# Mutations in a minibinder against a Dyadobacter response regulator receiver domain

The target is a response regulator receiver domain-containing protein from Dyadobacter, and the binder is a 64-residue minibinder.

Target sequence: MKIPPFEVAIVDDNALVRHATRYMLSNNNINIAFEAENGQDCIEKMQQSSQKPDIIVLDMEMPIMTGFQAAVILKKNWPLTKIIAFSGRDDSESIRDILAAGADFFLSKHSEPAAFISLVRSASGLV

Starting binder sequence: HIRYEILKPFPYRKNGNNFAVGLFRMSDGRMVIQAKDDKDSIRFDVPEEDAEAVFDEFKELIKQ

This is the structural model for those sequences.
């Protein structure tokens, strides 16, 4: 039996982070739906897409539209897409605020490398 | 915590911004790349056979 395709979108304003995230997903045979440089870009790509990603890896601190603002809009308009908040801020208050905005999961940018792929795979099983 | 050895440091400054990409060997044997600028840092595992090529890829990315 073939496992259905699973697609991830990468949303981060930092080109280094996007490139590294793309590498981690591709090296683990996880398909990339699109990449976006801010929350507004992400929303526009979601609106234009005929097939939505299963997961959005969403940076919380971005120009134009923050990840907090984007999470609210994404959860309202596309509730079936899971949101992994990927943040350089990992204090308890920041995590609480991120989850309250609508993120389904949280991952610190300070986490061990294996944690990223493990969480993406775990989240895909819960779709 | 796991100790590490720095195999290839590459600090780089461009237009007032500080960048770095580094290739590390961890004490558990993993090869890790760290890429960072003034805002963010990210680390990821790389297969040893790919490590130098991926490091060079990130080095060129920060020079753009």
């Amino acid at each position: 039996m073939k496992i259905p395709p699973f697609e991830v979108a990468i949303v981060d304003d930092n080109a280094l982070v996007r490139h590294a995230t793309r590498y981690m997903l591709s090296n683990n045979n996880i398909n990339i739906a699109f990449e976006a440089e801010n929350g507004q870009d992400c929303i526009e790509k979601m609106q234009q897409s005929s097939q939505k990603p299963d997961i959005i890896v969403l940076d919380m601190e971005m120009p134009i539209m923050t990840g907090f603002q984007a999470a609210v809009i994404l959860k309202k308009n596309w509730p079936l897409t899971k949101i992994i908040a990927f943040s350089g801020r990992d204090d308890s208050e920041s995590i609480r605020d991120i989850l309250a905005a609508g993120a389904d999961f949280f991952l610190s940018k300070h986490s061990e490398p294996a944690a990223f792929i493990s969480l993406v795979r775990s989240a895909s099983g819960l779709v | 915590h796991i100790r590490y050895e720095i195999l290839k440091p590459f600090p780089y400054r461009k237009n007032g911004n500080n960048f770095a990409v580094g290739l590390f060997r961890m004490s558990d044997g993993r090869m890790v790349i760290q890429a960072k600028d003034d805002k963010d840092s990210i680390r990821f595992d790389v297969p040893e056979e790919d490590a130098e090529a991926v490091f060079d890829e990130f080095k060129e990315l920060i020079k753009q």

The structures and the outcomes described here all come from computational prediction; no assay has measured any of them.

1. The first variant carries Ile62Leu, on the binder's helix 1. It ranks worse than the starting design, so the parent sequence stays unchanged. Both Ile62 and Leu62 pack against the target's Leu16, so the direct contact offers no explanation. The differences lie elsewhere: binder Asp37 no longer packs on Leu16, and binder Lys39 loses its salt bridge with the target's Asp13. Leucine has the same size as isoleucine but a different shape, which may be enough to disturb the fit.

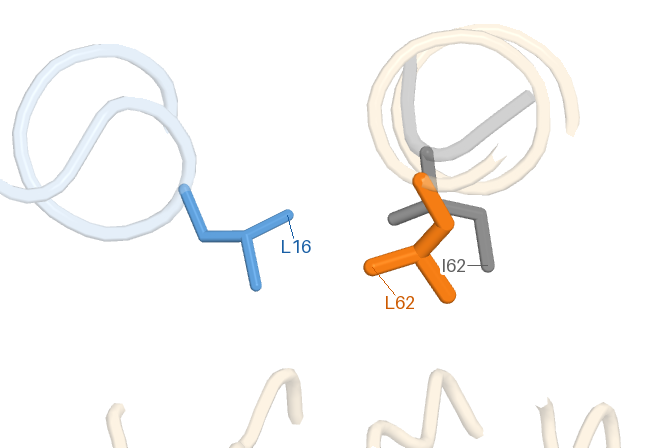
Close-up of Ile62Leu with the target's Leu16; the old side chain is gray, the new one orange and the target blue. Only one of the repeated predictions is pictured each time, with dashes for its possible hydrogen bonds; the description keeps to bonds found in a majority of the models.

2. Next come Arg3Thr + Pro47Ile, both in binder loops. The pair brings a predicted gain in affinity and becomes the new parent sequence. Residue 3 has no steady contact with the target before or after. Pro47 only grazes the target's Tyr23 and Asn27, whereas Ile47 forms a hydrogen bond to Tyr23 through its own backbone. That makes Pro47Ile the likelier source of the gain, but the two mutations are not separated here.

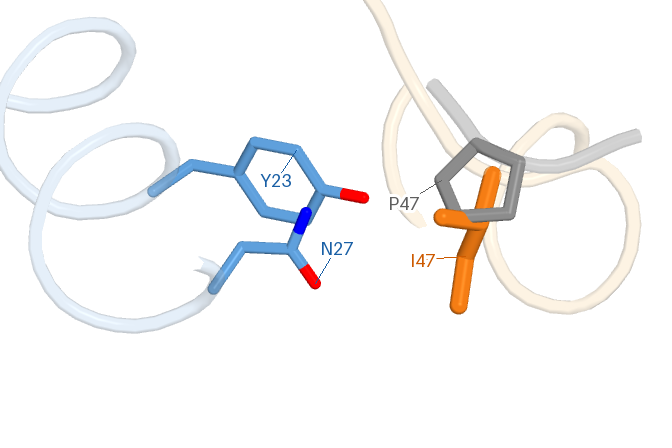
Close-up of Pro47Ile with the target's Tyr23 and Asn27.

3. This variant combines Ala35Val, on strand 3, with Lys39Leu, in a loop. Predicted affinity falls sharply, and the parent sequence is kept. Val35 does gain packing on the target's Leu16. Lys39, however, forms salt bridges with the target's Asp13 and Asp59 and a hydrogen bond to the backbone of Glu61, and Leu39 keeps no steady contact at all. An uncharged side chain cannot pair with acidic residues, which probably accounts for much of the loss, although the mutations were made together.

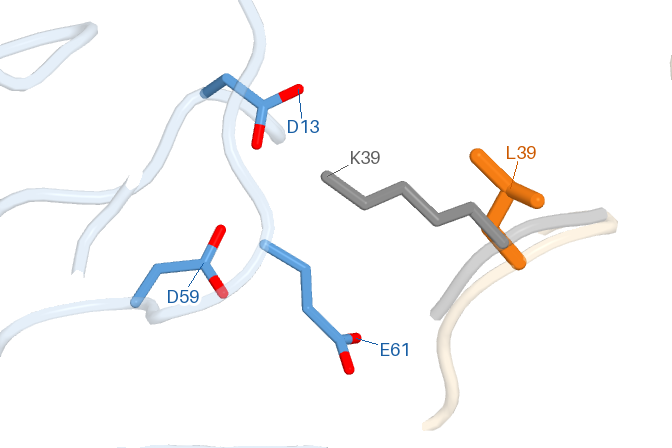
Close-up of Lys39Leu with the target's Asp13, Asp59 and Glu61.

4. Ile62Leu returns, now in the improved parent sequence. Again it is expected to be a weaker binder, and it is not carried forward. Leu62 packs on the target's Leu16 just as Ile62 does, and this time no other contact changes. The contacts therefore do not explain the result, but the preference for isoleucine holds in both backgrounds.

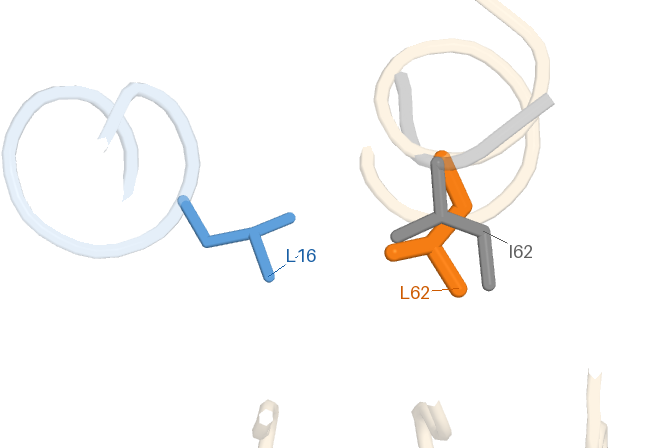
Close-up of Ile62Leu with the target's Leu16, in the second parent sequence.

5. Asp45Ile, on strand 4, is paired with Val54Phe, on helix 1. The variant is predicted to bind far worse, and the parent sequence stands. In the parent, Asp45 packs on the target's Pro113 and Val54 on its Tyr23. For the variant, the model finds no placement of the binder it can trust, so there are no new contacts to interpret. The larger Phe54 may not fit, but either mutation, or both, could be at fault.

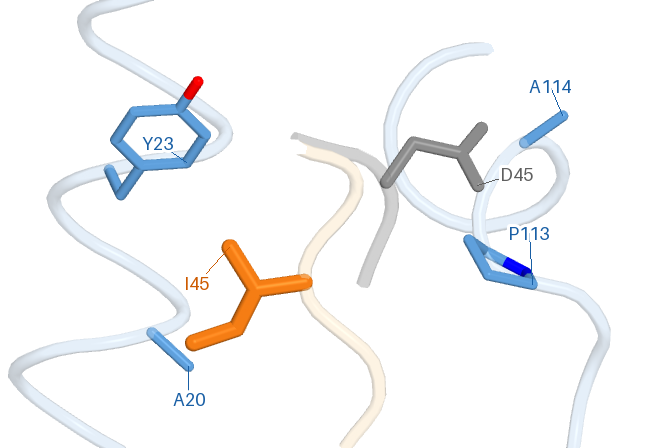
Close-up of Asp45Ile, with the variant laid onto the earlier design's pose, and the target's Ala20, Tyr23, Pro113 and Ala114.

6. Leu61Ala shortens a side chain on helix 1. The predicted loss is large, and the mutation is dropped. Leu61 packs on the target's Ala15, Leu16 and His19; Ala61 only grazes Leu16 and His19. The simplest inference is that alanine is too small to fill the space. Contacts farther off go too, including the backbone hydrogen bond from binder Ile47 to the target's Tyr23.

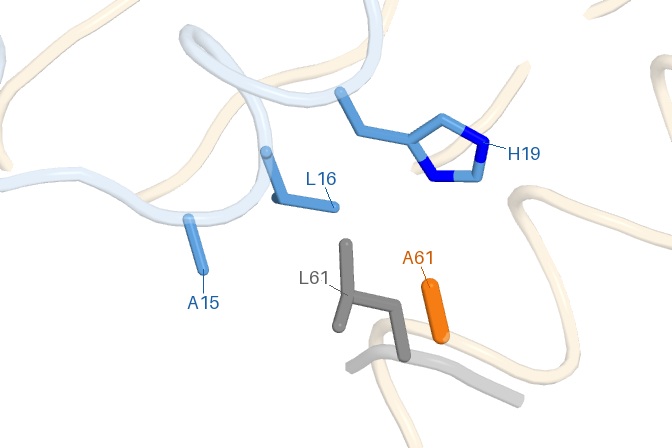
Close-up of Leu61Ala with the target's Ala15, Leu16 and His19.

7. Lys36Arg, on strand 3, is tested with Asp40Met, on strand 4. Together they rank worse, leaving the parent sequence in place. Residue 36 lies at the edge of the target's Leu16 either way. Asp40 sits uncomfortably near the target's acidic Asp12, Asp13 and Asp59, but it also forms a salt bridge with Lys109 and a hydrogen bond to Asn14. Met40 relieves the repulsion and still packs on Asn14 and Val17, yet it cannot replace those polar bonds, a plausible reason for the loss.

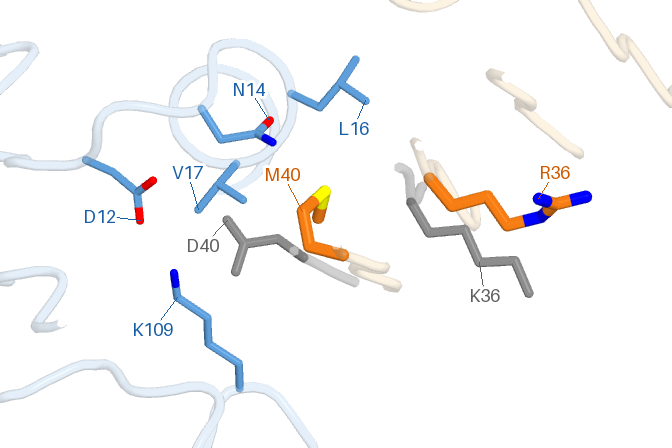
Close-up of Asp40Met and Lys36Arg with the target's Asp12, Asn14, Leu16, Val17 and Lys109.

8. Asp45Leu revisits strand 4 with a single mutation. It is expected to be a stronger binder, and it becomes the parent sequence. Asp45 packs only on the target's Pro113, while Leu45 covers both Pro113 and Ala114. A nonpolar side chain probably suits these nonpolar neighbors better than a charged one. Nearby, binder Arg43 gives up its salt bridge with the target's Glu112 and gains a hydrogen bond to the backbone of Ser111.

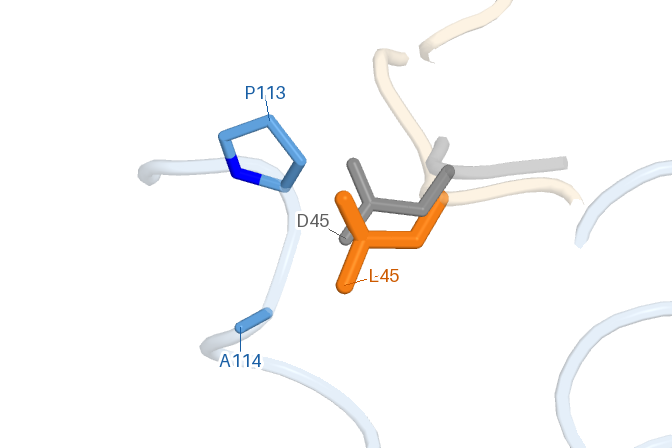
Close-up of Asp45Leu with the target's Pro113 and Ala114.

9. Ile42Trp places a much larger side chain on strand 4. Predicted affinity drops by a wide margin, and the mutation is not kept. Ile42 packs on the target's Ala20 and Phe86. With Trp42, the predicted position of the binder is no longer reliable, so its contacts cannot be read. Tryptophan is probably too bulky for the space that isoleucine occupies.

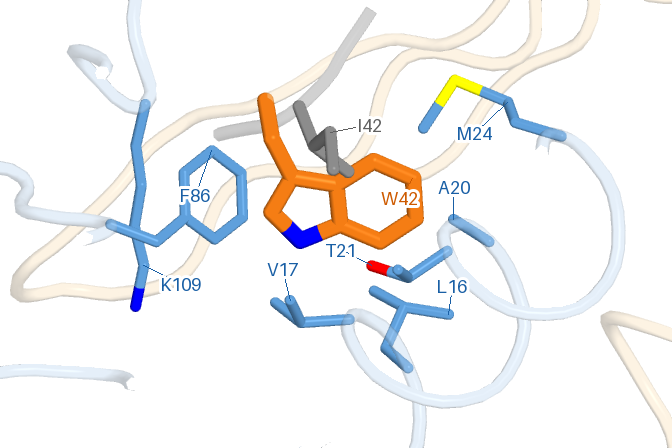
Close-up of Ile42Trp with the target's Leu16, Val17, Ala20, Thr21, Met24, Phe86 and Lys109.

10. Asp37Glu lengthens an acidic loop residue without changing its charge. The variant ranks worse, so Asp37 remains. Both side chains form a hydrogen bond to the target's Asn14, but Asp37 also packs on Leu16 and Glu37 does not. The longer side chain seems to fit less neatly here, even though binder Ile42 gains packing on the target's Val17.

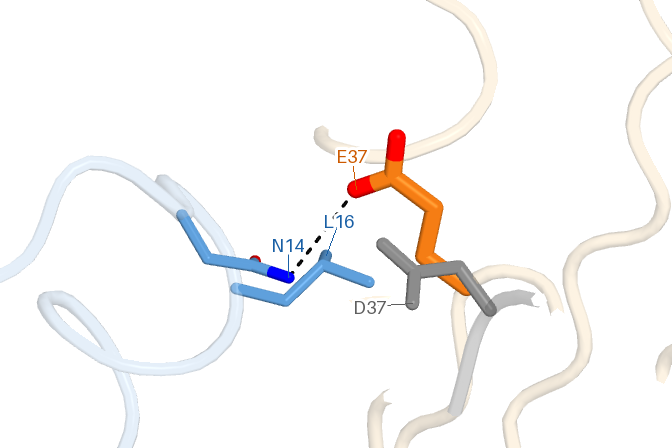
Close-up of Asp37Glu with the target's Asn14 and Leu16.

11. Ile33Val, on strand 3, is combined with Ile47Pro, which restores the starting residue at position 47. Predicted affinity hardly moves, and the parent sequence is retained. Residue 33 has no steady contact with the target in either form. Pro47 loses the backbone hydrogen bond to the target's Tyr23 and merely brushes Tyr23 and Asn27. Other small changes, such as new packing of binder Tyr4 on Pro113, may offset that loss. The result casts some doubt on how much Ile47 contributes.

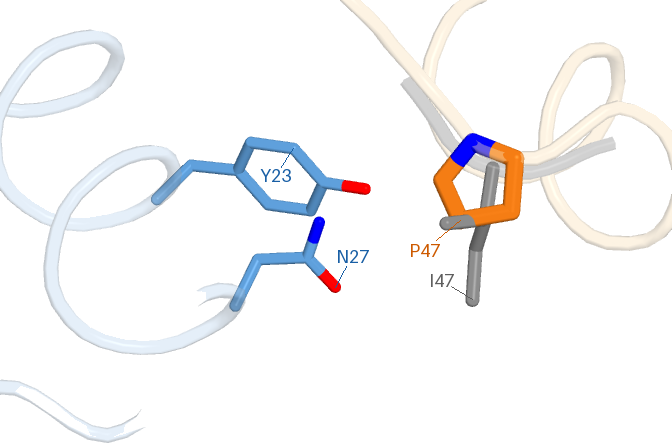
Close-up of Ile47Pro with the target's Tyr23 and Asn27.

12. Leu61Phe enlarges the helix 1 residue that was earlier cut back to alanine. It is predicted to bind better and is carried forward as the parent sequence. Leu61 packs on the target's Leu16 and His19; Phe61 keeps both and adds Ala15. A larger, aromatic side chain probably covers more of this nonpolar patch. Binder Ala35 also gains packing on Leu16, and Ile42 on Val17 and Lys109.

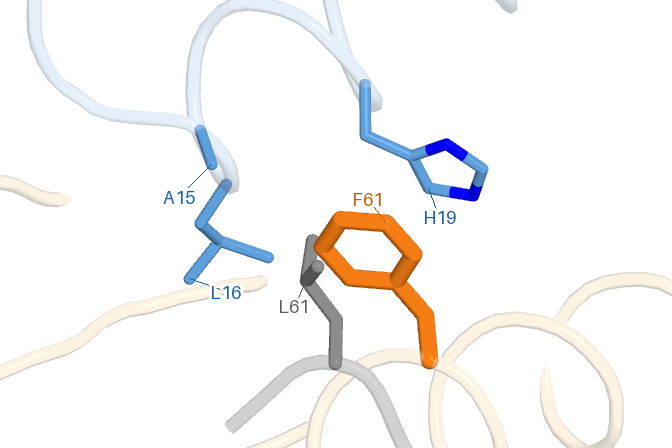
Close-up of Leu61Phe with the target's Ala15, Leu16 and His19.

13. Glu57Ile swaps a charged helix 1 residue for a nonpolar one. A large predicted loss follows, and Glu57 stays. Glu57 forms a hydrogen bond to the target's His19, whereas Ile57 makes only slight contact with His19 and Tyr23. Isoleucine's side chain cannot form hydrogen bonds, which is the likeliest reason for the decline.

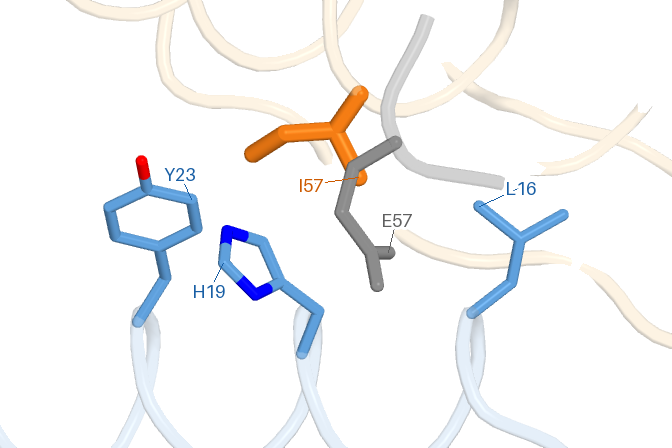
Close-up of Glu57Ile, with the old binder laid onto the new pose, and the target's Leu16, His19 and Tyr23.

14. Tyr4Trp exchanges one aromatic residue for another on strand 1. The variant ranks about level with the parent sequence, which is therefore kept. Tyr4 and Trp4 both pack on the target's Pro113, so the local contact survives. Elsewhere the changes are mixed: binder Arg30 gains a salt bridge with Glu112, while Asp40 loses its hydrogen bond to Asn14. These may roughly cancel.

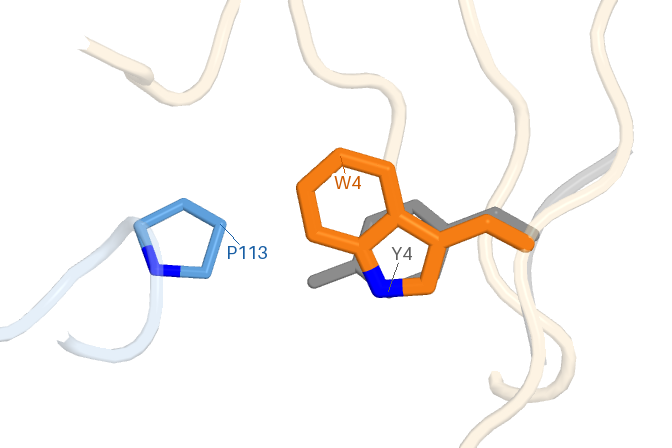
Close-up of Tyr4Trp with the target's Pro113.

15. Arg30Gln, on strand 3, comes with Phe58Tyr, on helix 1. The pair is expected to be a much weaker binder, and neither mutation is adopted. Arg30 only grazes the target's Ala114, and Gln30 has no steady contact. Tyr58 still packs on His19 and Ala20, reaches Leu16 and adds a hydrogen bond to the backbone of Ala20, but loses Phe58's packing on Tyr23. These contacts do not account for so large a loss, and the two mutations cannot be told apart.

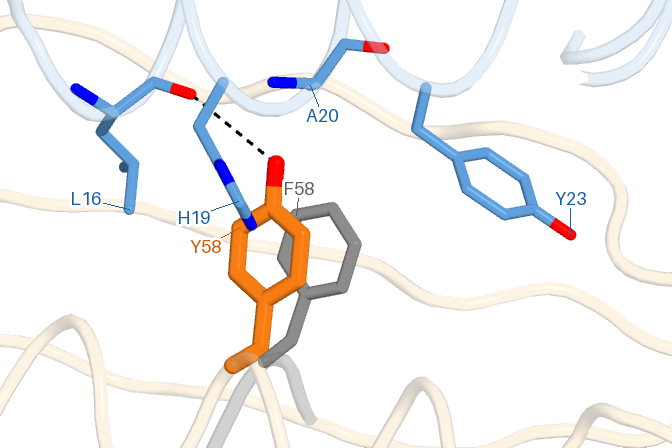
Close-up of Phe58Tyr with the target's Leu16, His19, Ala20 and Tyr23.

16. Asp37Ile puts a nonpolar residue at the loop position where glutamate was tried. Predicted affinity falls steeply, and Asp37 is retained. Asp37 forms a hydrogen bond to the target's Asn14 and packs on Leu16; Ile37 barely meets either. Losing the polar group probably matters most, since isoleucine cannot form that bond. Binder Lys39 also loses its salt bridge with Asp13.

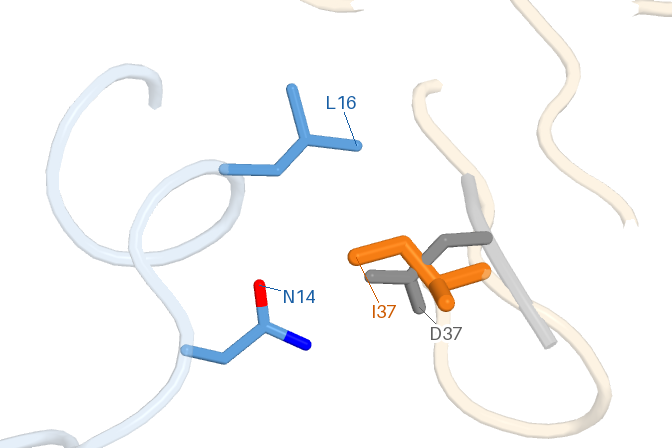
Close-up of Asp37Ile with the target's Asn14 and Leu16.

The best design is thus the parent sequence set by Leu61Phe. It carries Arg3Thr, Asp45Leu, Pro47Ile and Leu61Phe, and it ranks far better than the starting design.

Final binder sequence: HITYEILKPFPYRKNGNNFAVGLFRMSDGRMVIQAKDDKDSIRFLVIEEDAEAVFDEFKEFIKQ

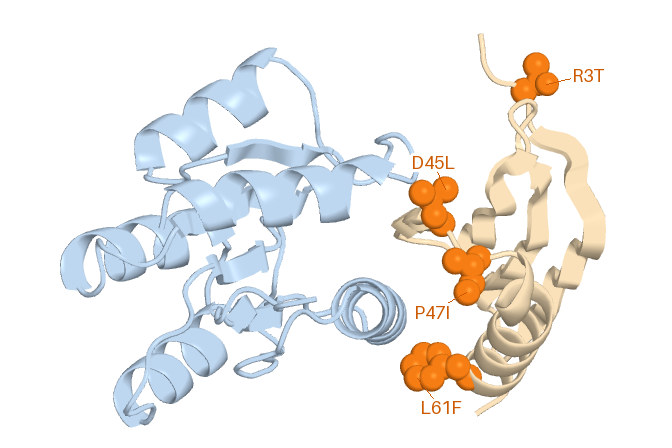
The whole final complex, with the target pale blue, the binder pale orange and the side chains that differ from the start shown as orange spheres.

What this target wants, as far as the predictions go, is a nonpolar core edged with well-placed polar groups. On helix 1, position 61 favors a large nonpolar side chain over the target's Ala15, Leu16 and His19: phenylalanine ranks above leucine, and alanine far below. Position 62 favors isoleucine over leucine, for reasons the contacts do not show. On strand 4, Ile42 fits among Val17, Ala20 and Phe86 where tryptophan does not, and Leu45 suits Pro113 and Ala114 better than aspartate.

The polar positions are just as particular. Asp37 should keep both its charge and its short length beside Asn14 and Leu16, and Glu57 its hydrogen bond to His19. Lys39 probably needs its positive charge near the target's acidic residues, and Asp40 its bonds to Lys109 and Asn14, though both were tested only alongside a second mutation. The same doubt applies to keeping Phe58.

Position 4 accepts tyrosine or tryptophan against Pro113, and the benefit of Ile47 over proline remains uncertain. The predictions favor avoiding nonpolar replacements for the polar residues that bond to the target, undersized side chains at position 61 and oversized ones at position 42.